A lysine stands out on one strand of the MliC family protein from Defluviicoccus vanus, our target, beside a loop of small residues. Our starting antibody Fv sits over both. Every structure and every effect on binding described here is computed, and none is measured.

Target sequence: MIRSTFLCEDGRDLVVTFYTADPVRVVIVAGRRTIELPQALSASGARYSDGVTTFWNKGDQALFEWANGATHCRVRH

Starting Fv: VH: QVQLQESGPGLVAPSQSLSITCTVSGFSLTSYAVNWVRQPPGKGLEWLGMINNNGQTLYNSALKSRLSISKDNSKSQVFLKMNSLHTDDTARYYCARPGDGEKFYWGQGTTVTVSS VL: DIVLTQSPASLSASVGETVTITCRASGNIRNELAWYQQKQGKSPQLLVYYASNLADGVPSRFSGSGSGTQYSLKINSLQPDDFGSYYCQHDYTEYLTFGGGTKLEIK

This is the structural model for those sequences.
């Protein structure tokens, strides 16, 4: 597994753990919430979605979407 | 040193099938998707489809009935098959992998001419 | 699917001029738009990603802008090496989607 922290344009931090097997998924800690998203199909990047919430990682960047909003995030070094 | 290299037949007759192999190095096919894109002479880029790390595929809906993408992870090879060729399928065919940044790694492409 | 309409289809300009190429998406793509340059006989090369970020090694005379459904690539002070074709591309969906391309000819 791989863990990264993302700083988002809306000011939130996401602590994201990437699981590469059993099954392939991410676990996102956003403040007090923990969100688990399965792998979803994409031609580009690594996309994780449960149909309502999406985390879409492309290199050092990610799109984080939920029912009523979205924010763009970058890996914090 | 991520590399992709396409190998194809060059010249194919109409109504026959096209098979192109993308040989990859510097990464594992179990970790990255590979995309196929073509470009007819003097025309734009057309996405054909992809195969992901788990072997799931997506296809361009206009071509989906004629396309098949598969891979062999142990040989580091991705295969494109297109059936029922027309002269309009004449193009340069590329395989491409998403980059670690926003940049795709492209093969150099292989030209396929469909002609009698 | 969200289609890209790129304009103009072709463009002629002189060295030193500034040109702008536009790309319209049929739906919001949230800045997940890239610009590519393609020289004849070569694979596409990334110029801009996430609408406005320059790829490594790209001269600062290139700039991308836009949001939502409207995006532009601007090339200041055209150089002879800038002739070729330009494509916008989005990956906001599970597919890759390309614009129709713009052929830039330098006089």
């Amino acid at each position: 597994m791989i863990r990264s922290t993302f700083l988002c344009e809306d000011g939130r931090d996401l602590v994201v753990t990437f699981y590469t097997a059993d099954p392939v998924r991410v676990v996102i800690v956003a403040g007090r919430r923990t969100i688990e998203l399965p792998q979803a199909l994409s031609a580009s990047g690594a996309r994780y979605s449960d149909g309502v919430t999406t985390f879409w990682n492309k290199g050092d960047q990610a799109l984080f979407e939920w029912a009523n909003g979205a924010t763009h995030c970058r890996v914090r070094h | 040193q991520v590399q992709l290299q396409e190998s194809g037949p060059g010249l194919v007759a109409p109504s026959q099938s096209l098979s192109i192999t993308c040989t990859v190095s510097g990464f594992s096919l179990t970790s990255y998707a590979v995309n196929w894109v073509r470009q007819p002479p003097g025309k734009g880029l057309e996405w054909l489809g992809m195969i992901n790390n788990n072997g799931q595929t997506l296809y361009n809906s206009a071509l989906k009935s004629r396309l098949s993408i598969s891979k062999d992870n142990s040989k580091s090879q991705v295969f494109l098959k297109m059936n029922s060729l027309h002269t309009d399928d004449t193009a340069r065919y590329y395989c491409a992998r998403p980059g670690d940044g926003e940049k795709f790694y492209w093969g150099q492409g292989t030209t396929v001419t469909v002609s009698s | 699917d969200i289609v890209l309409t790129q304009s103009p289809a072709s463009l002629s300009a002189s060295v030193g001029e500034t040109v702008t190429i536009t790309c319209r998406a049929s739906g919001n793509i949230r800045n997940e738009l890239a610009w590519y340059q393609q020289k004849q006989g070569k694979s596409p090369q990334l110029l801009v990603y996430y609408a406005s970020n320059l790829a490594d090694g790209v001269p600062s005379r290139f700039s991308g802008s836009g949001s939502g459904t409207q995006y532009s690539l601007k090339i200041n002070s055209l150089q002879p090496d800038d002739f070729g074709s330009y494509y916008c591309q989005h990956d906001y969906t599970e597919y890759l989607t390309f614009g129709g391309g713009t052929k830039l000819e330098i006089k």

Numbering is sequential along each chain, and residues without a chain label belong to the target. The lysine, K58, forms salt bridges with light-chain E32 and D91. In the neighboring loop, A43 lies among heavy-chain N35, W47 and M50 and light-chain L96.

## Mutant 1

What happens with heavy-chain A33K and light-chain Y50L? The mutant is expected to be a stronger binder and becomes the running best. The alanine only grazes S42, whereas the longer lysine hydrogen-bonds to S42 and the G45 backbone and rests against A43. The leucine keeps the tyrosine's contact with H72 and adds Q61. Light-chain R30 and E32 gain hydrogen bonds to H72, while heavy-chain N53 loses its bond to Q39. Either substitution could account for the gain.

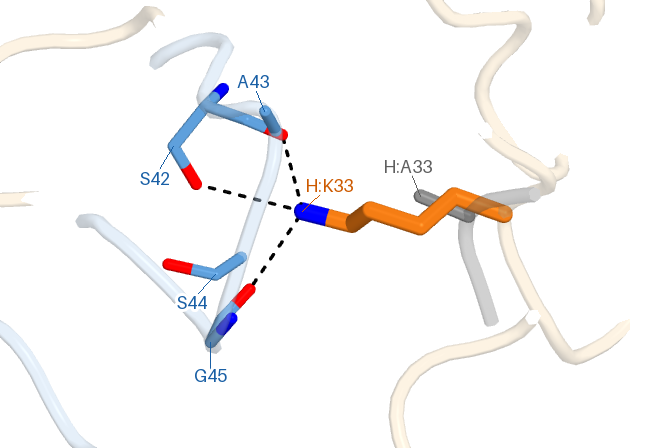
Heavy-chain A33K beside S42, A43, S44 and G45, with the old side chain gray, the new one orange and target residues blue. Dashes in these pictures mark polar contacts in a single prediction; some don't hold up in repeat predictions, and the text doesn't count them.

## Mutant 2

How about heavy-chain E102Y with light-chain Y49W/D91N/L96Y? The predicted effect is strongly negative, and no reliable pose emerges. Light-chain D91 hydrogen-bonds to S44 and pairs with K58, and asparagine lacks its charge. Tyrosine may also crowd A43 where light-chain L96 sits. The other two positions have little contact to lose, though neither can be cleared of blame.

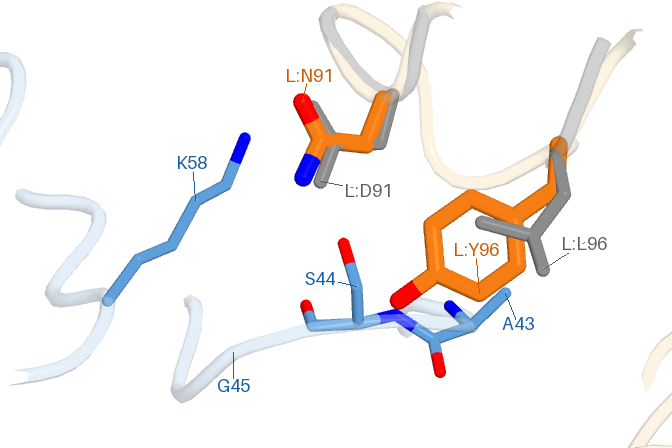
Light-chain D91N/L96Y, overlaid on the earlier pose, with A43, S44 and K58.

## Mutant 3

What would you expect of light-chain L50T/D91I? By the model, this mutant is far less likely to bind, and its placement is uncertain. Isoleucine cannot form the aspartate's salt bridge to K58, a plausible cause. Threonine may also cover Q61 and H72 less well than leucine.

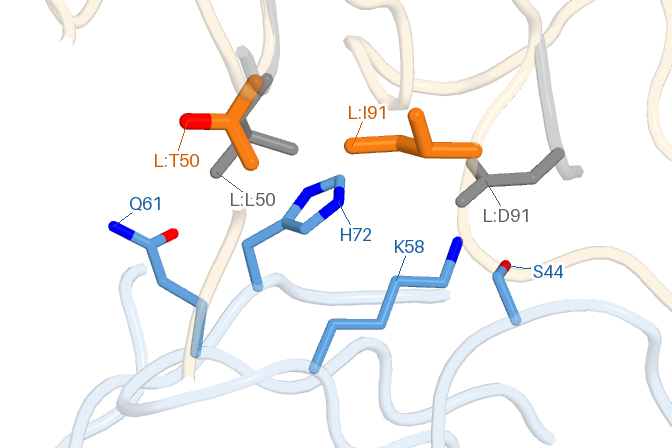
Light-chain L50T/D91I, overlaid on the earlier pose, with S44, K58, Q61 and H72.

## Mutant 4

Where do heavy-chain D100Q and light-chain N53R take us? The pair is computed to be favorable, and both are carried forward. The asparagine merely brushes Q61, but arginine reaches far enough to hydrogen-bond to it, despite the nearby positive charge of R74. The heavy-chain substitution gives up a faint contact with G59. The new bond is a tempting explanation, although removing the aspartate's charge could contribute.

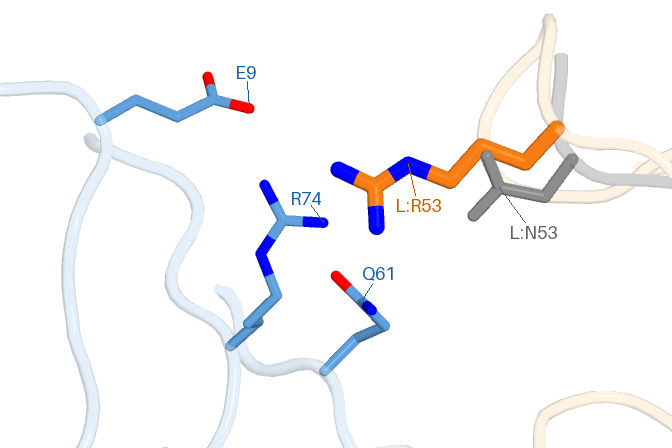
Light-chain N53R with E9, Q61 and R74.

## Mutant 5

What follows from heavy-chain K33D/E102D with light-chain R53H/Y92G? We get what is expected to be a much weaker binder, with no dependable pose. The substitutions replace the side chains that hydrogen-bond to the S42 loop, Q61 and E65, and glycine removes the ring lying against L63. These losses may add up. Heavy-chain E102 has only a glancing contact with K58 to surrender.

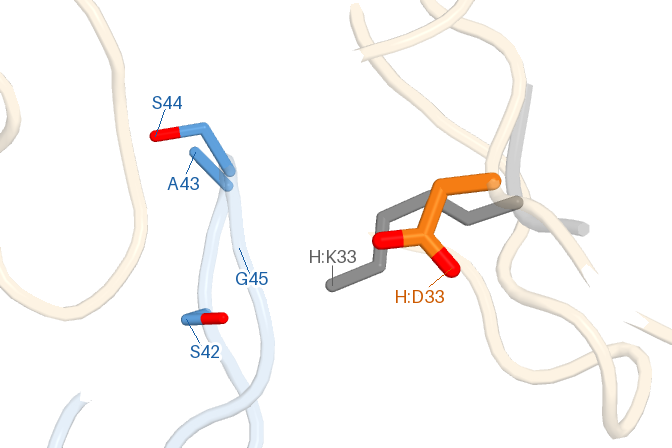
Heavy-chain K33D with S42, A43, S44 and G45.

## Mutant 6

Does light-chain R53I/E94D help or hurt? It is computed to be highly unfavorable. Isoleucine loses the hydrogen bond to Q61, while aspartate preserves the glutamate's backbone bond to A43. That points toward the arginine's removal, although the shorter acid may matter too. New interactions from heavy-chain Q100 to D60 and heavy-chain E102 to K58 do not rescue the mutant.

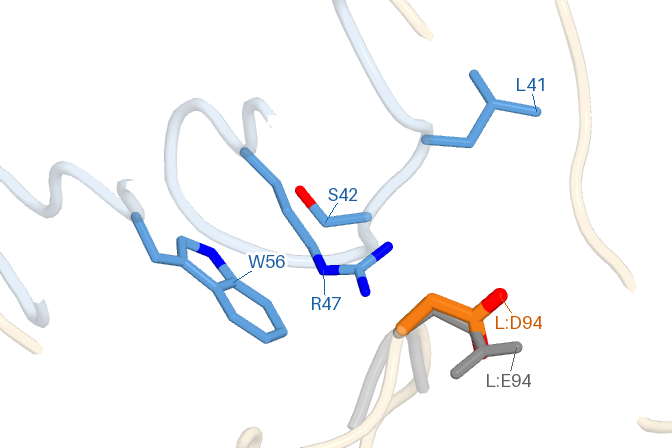
Light-chain E94D with L41, S42, R47 and W56.

## Mutant 7

And light-chain Y92W/L96K? The predicted effect is large and negative, and the Fv cannot be placed with confidence. Tryptophan lacks the hydroxyl that tyrosine offers E65, and lysine puts a charge where leucine meets the methyl group of A43. Either mismatch could be responsible.

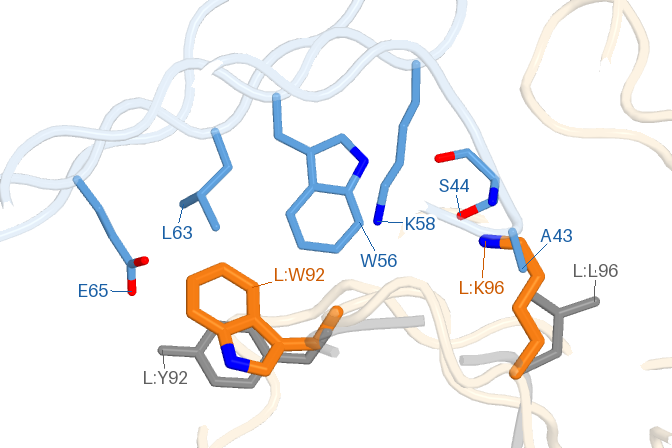
Light-chain Y92W/L96K, overlaid on the earlier pose, with A43, S44, L63 and E65.

## Mutant 8

How does heavy-chain T57D fare with light-chain Y92F/Y95N/L96I? Binding is much less likely, by the model. Phenylalanine still lies against L63 but loses the tyrosine's packing and hydrogen bond with E65. Isoleucine maintains contact with A43, and the other two positions stay at the fringes of L41 and A43. The missing hydroxyl is the most visible suspect.

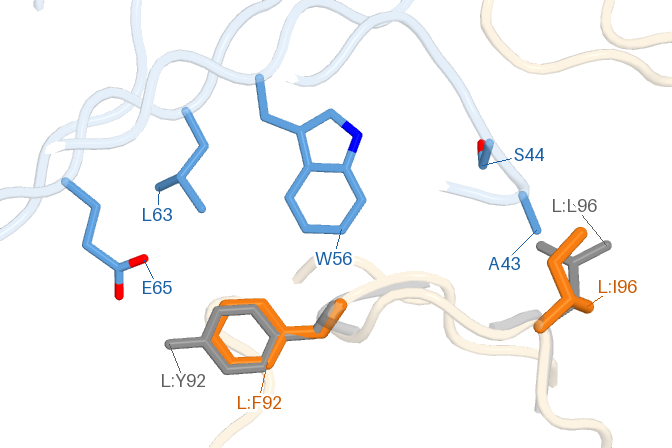
Light-chain Y92F/L96I with A43, W56, L63 and E65.

## Mutant 9

What do you make of heavy-chain M50I with light-chain R53T? This is expected to be a far weaker binder. Methionine stretches across L41, S42 and A43, while branched isoleucine reaches only A43, and threonine drops the hydrogen bond to Q61. Heavy-chain L58 also lets go of L41 and S42, as light-chain L50 does of Q61, suggesting that both chains fit more loosely.

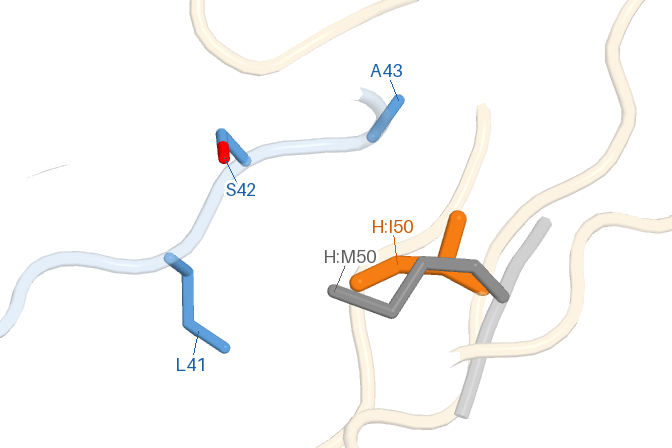
Heavy-chain M50I with L41, S42 and A43.

## Mutant 10

Which way does light-chain R53S/Y92F go? The combination is computed to be very unfavorable. Serine makes no lasting contact in place of the arginine's bond to Q61. Phenylalanine only skims W56, L63 and E65, where tyrosine sits firmly against the latter two. Both lost polar groups may help seat the light chain.

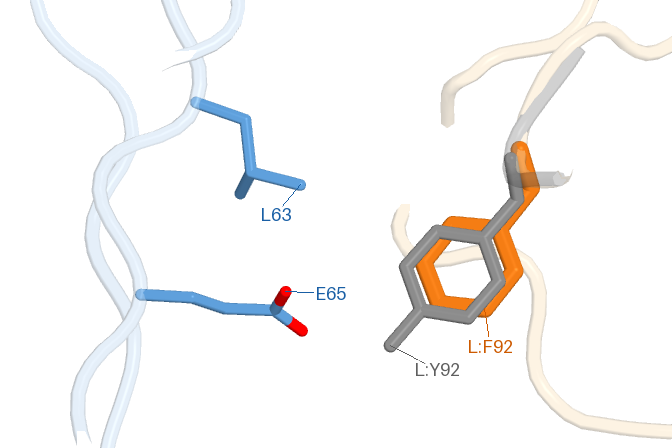
Light-chain Y92F with L63 and E65.

## Mutant 11

What if we combine heavy-chain M50H and light-chain E94I? The predicted effect is sharply negative, with no trustworthy pose. Histidine is more polar and rigid than methionine and may fit poorly along L41, S42 and A43. Light-chain E94 bonds to A43 through its backbone, so that contact does not explain any preference for its side chain.

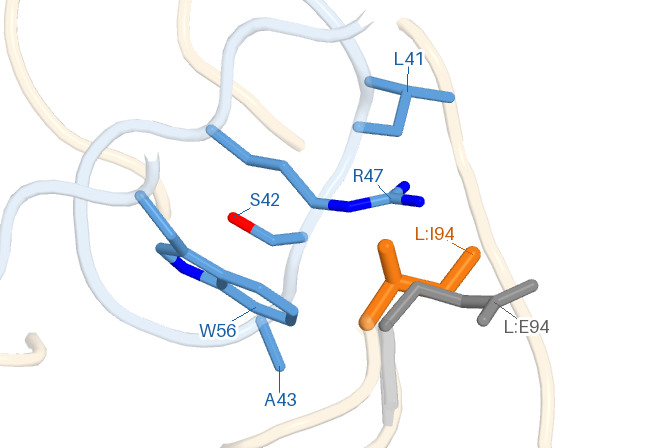
Light-chain E94I, overlaid on the earlier pose, with A43, R47 and W56.

## Mutant 12

What does heavy-chain N53D/G101R do? By the model, it is about as likely to bind as the running best, which stays in place. Arginine forms a salt bridge with D60 where glycine just brushes K58 and G59, and aspartate loses a marginal contact with Q39. The bridge may only repay the cost of taking its charges out of water, or the substitutions may cancel.

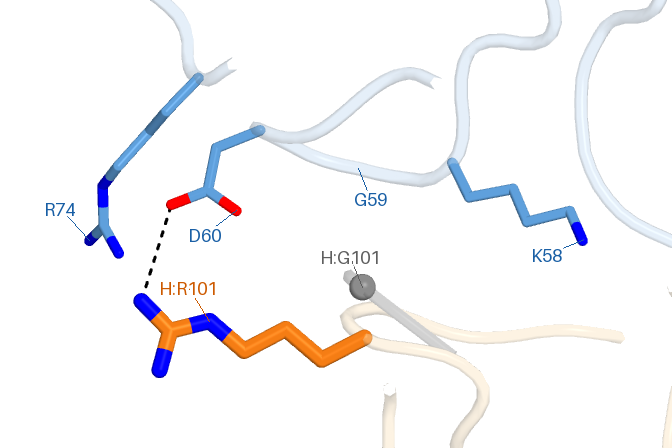
Heavy-chain G101R with K58, G59, D60 and R74.

## Mutant 13

How about heavy-chain N35T/T57S/E102T with light-chain L96F? The predicted effect is roughly neutral, and none is kept. Heavy-chain T35 loses the asparagine's bond to the A43 backbone, while phenylalanine extends the leucine's contact with A43 to S44. The other two positions remain peripheral, and heavy-chain Q100 settles against G59. Added packing may offset the lost bond.

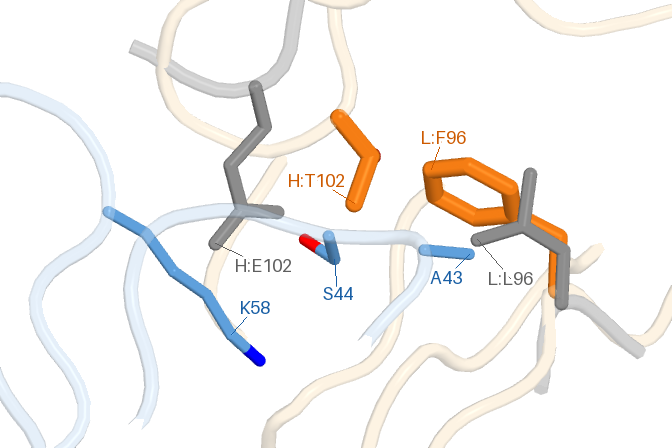
Light-chain L96F and heavy-chain E102T with A43, S44 and K58.

## Mutant 14

What is your guess for light-chain Y49L/Y95A? It is computed to be strongly unfavorable. Light-chain Y49 has no steady contact and its replacement hardly reaches Q61, while light-chain position 95 grazes A43 either way. Heavy-chain N52 and L58 lose contact with L41 and S42 respectively, and heavy-chain N53 regains its bond to Q39. These contacts explain little, so perhaps the tyrosines support the antibody's own loops.

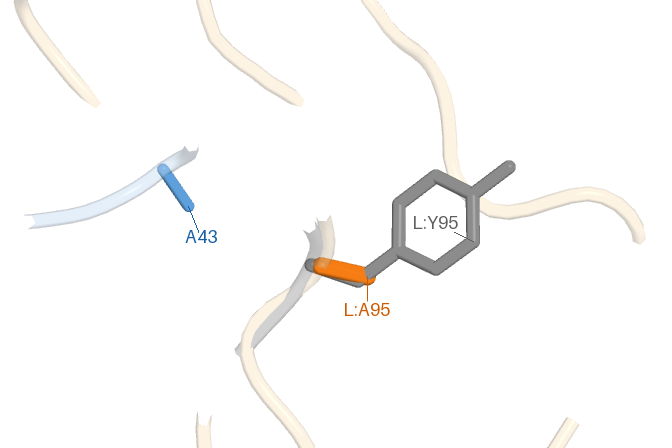
Light-chain Y95A with A43.

## Mutant 15

What comes of heavy-chain K33T/N54Y/P98S/K103R? It is expected to be a stronger binder and becomes the running best. Threonine gives up the lysine's bonds to S42 and G45, but serine hydrogen-bonds to the A43 backbone, which proline's side chain cannot do. Tyrosine lies against V24, where asparagine only brushes Q39, and heavy-chain position 103 remains out of contact. Heavy-chain Q56 gains a bond to Q39 as heavy-chain N52 leaves L41. The new contacts apparently outweigh the losses, though no single substitution can claim the credit.

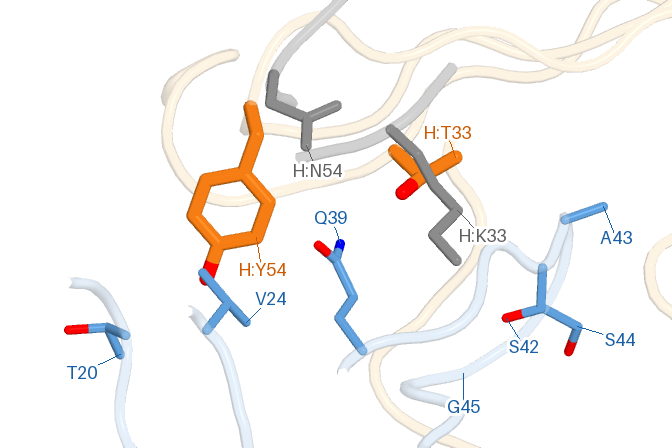
Heavy-chain K33T/N54Y with V24, Q39, S42, A43 and G45.

## The resulting design

Mutant 15 is the overall best, with a confidently modelled interface, and is expected to be a much stronger binder than the start. Relative to that start, it carries heavy-chain A33T/N54Y/P98S/D100Q/K103R and light-chain Y50L/N53R.

Final Fv: VH: QVQLQESGPGLVAPSQSLSITCTVSGFSLTSYTVNWVRQPPGKGLEWLGMINNYGQTLYNSALKSRLSISKDNSKSQVFLKMNSLHTDDTARYYCARSGQGERFYWGQGTTVTVSS VL: DIVLTQSPASLSASVGETVTITCRASGNIRNELAWYQQKQGKSPQLLVYLASRLADGVPSRFSGSGSGTQYSLKINSLQPDDFGSYYCQHDYTEYLTFGGGTKLEIK

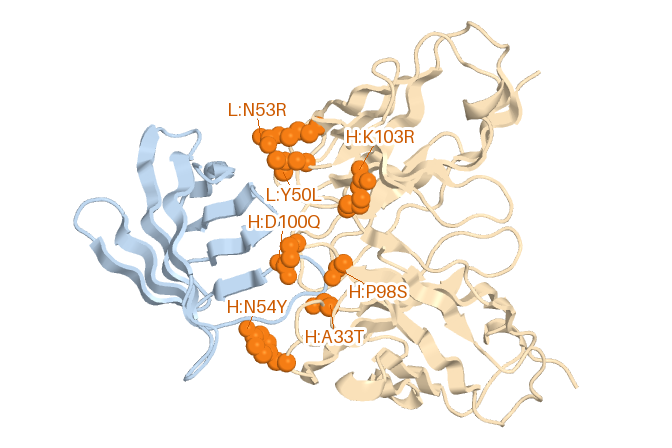
The final complex, with the target pale blue, the binder pale orange and side chains that differ from the start as orange spheres.

So what does this target want? Because substitutions always come in groups here, each preference is an inference. Along the strands, the predictions favor acids at light-chain 32 and 91 facing K58, tyrosine at light-chain 92 for L63 and E65, and a long hydrogen-bond donor, arginine, at light-chain 53 for Q61.

Around A43, they favor nonpolar packing from methionine at heavy-chain 50 and leucine, or possibly phenylalanine, at light-chain 96. Small polar side chains at heavy-chain 35 and 98 suit the loop's backbone, and an aromatic ring at heavy-chain 54 can reach V24.

They disfavor combinations that neutralize light-chain D91, replace light-chain R53, Y92 or E94, exchange heavy-chain M50, or put a positive charge at light-chain 96. They also favor keeping light-chain Y49 and Y95, even though those rings scarcely meet the target.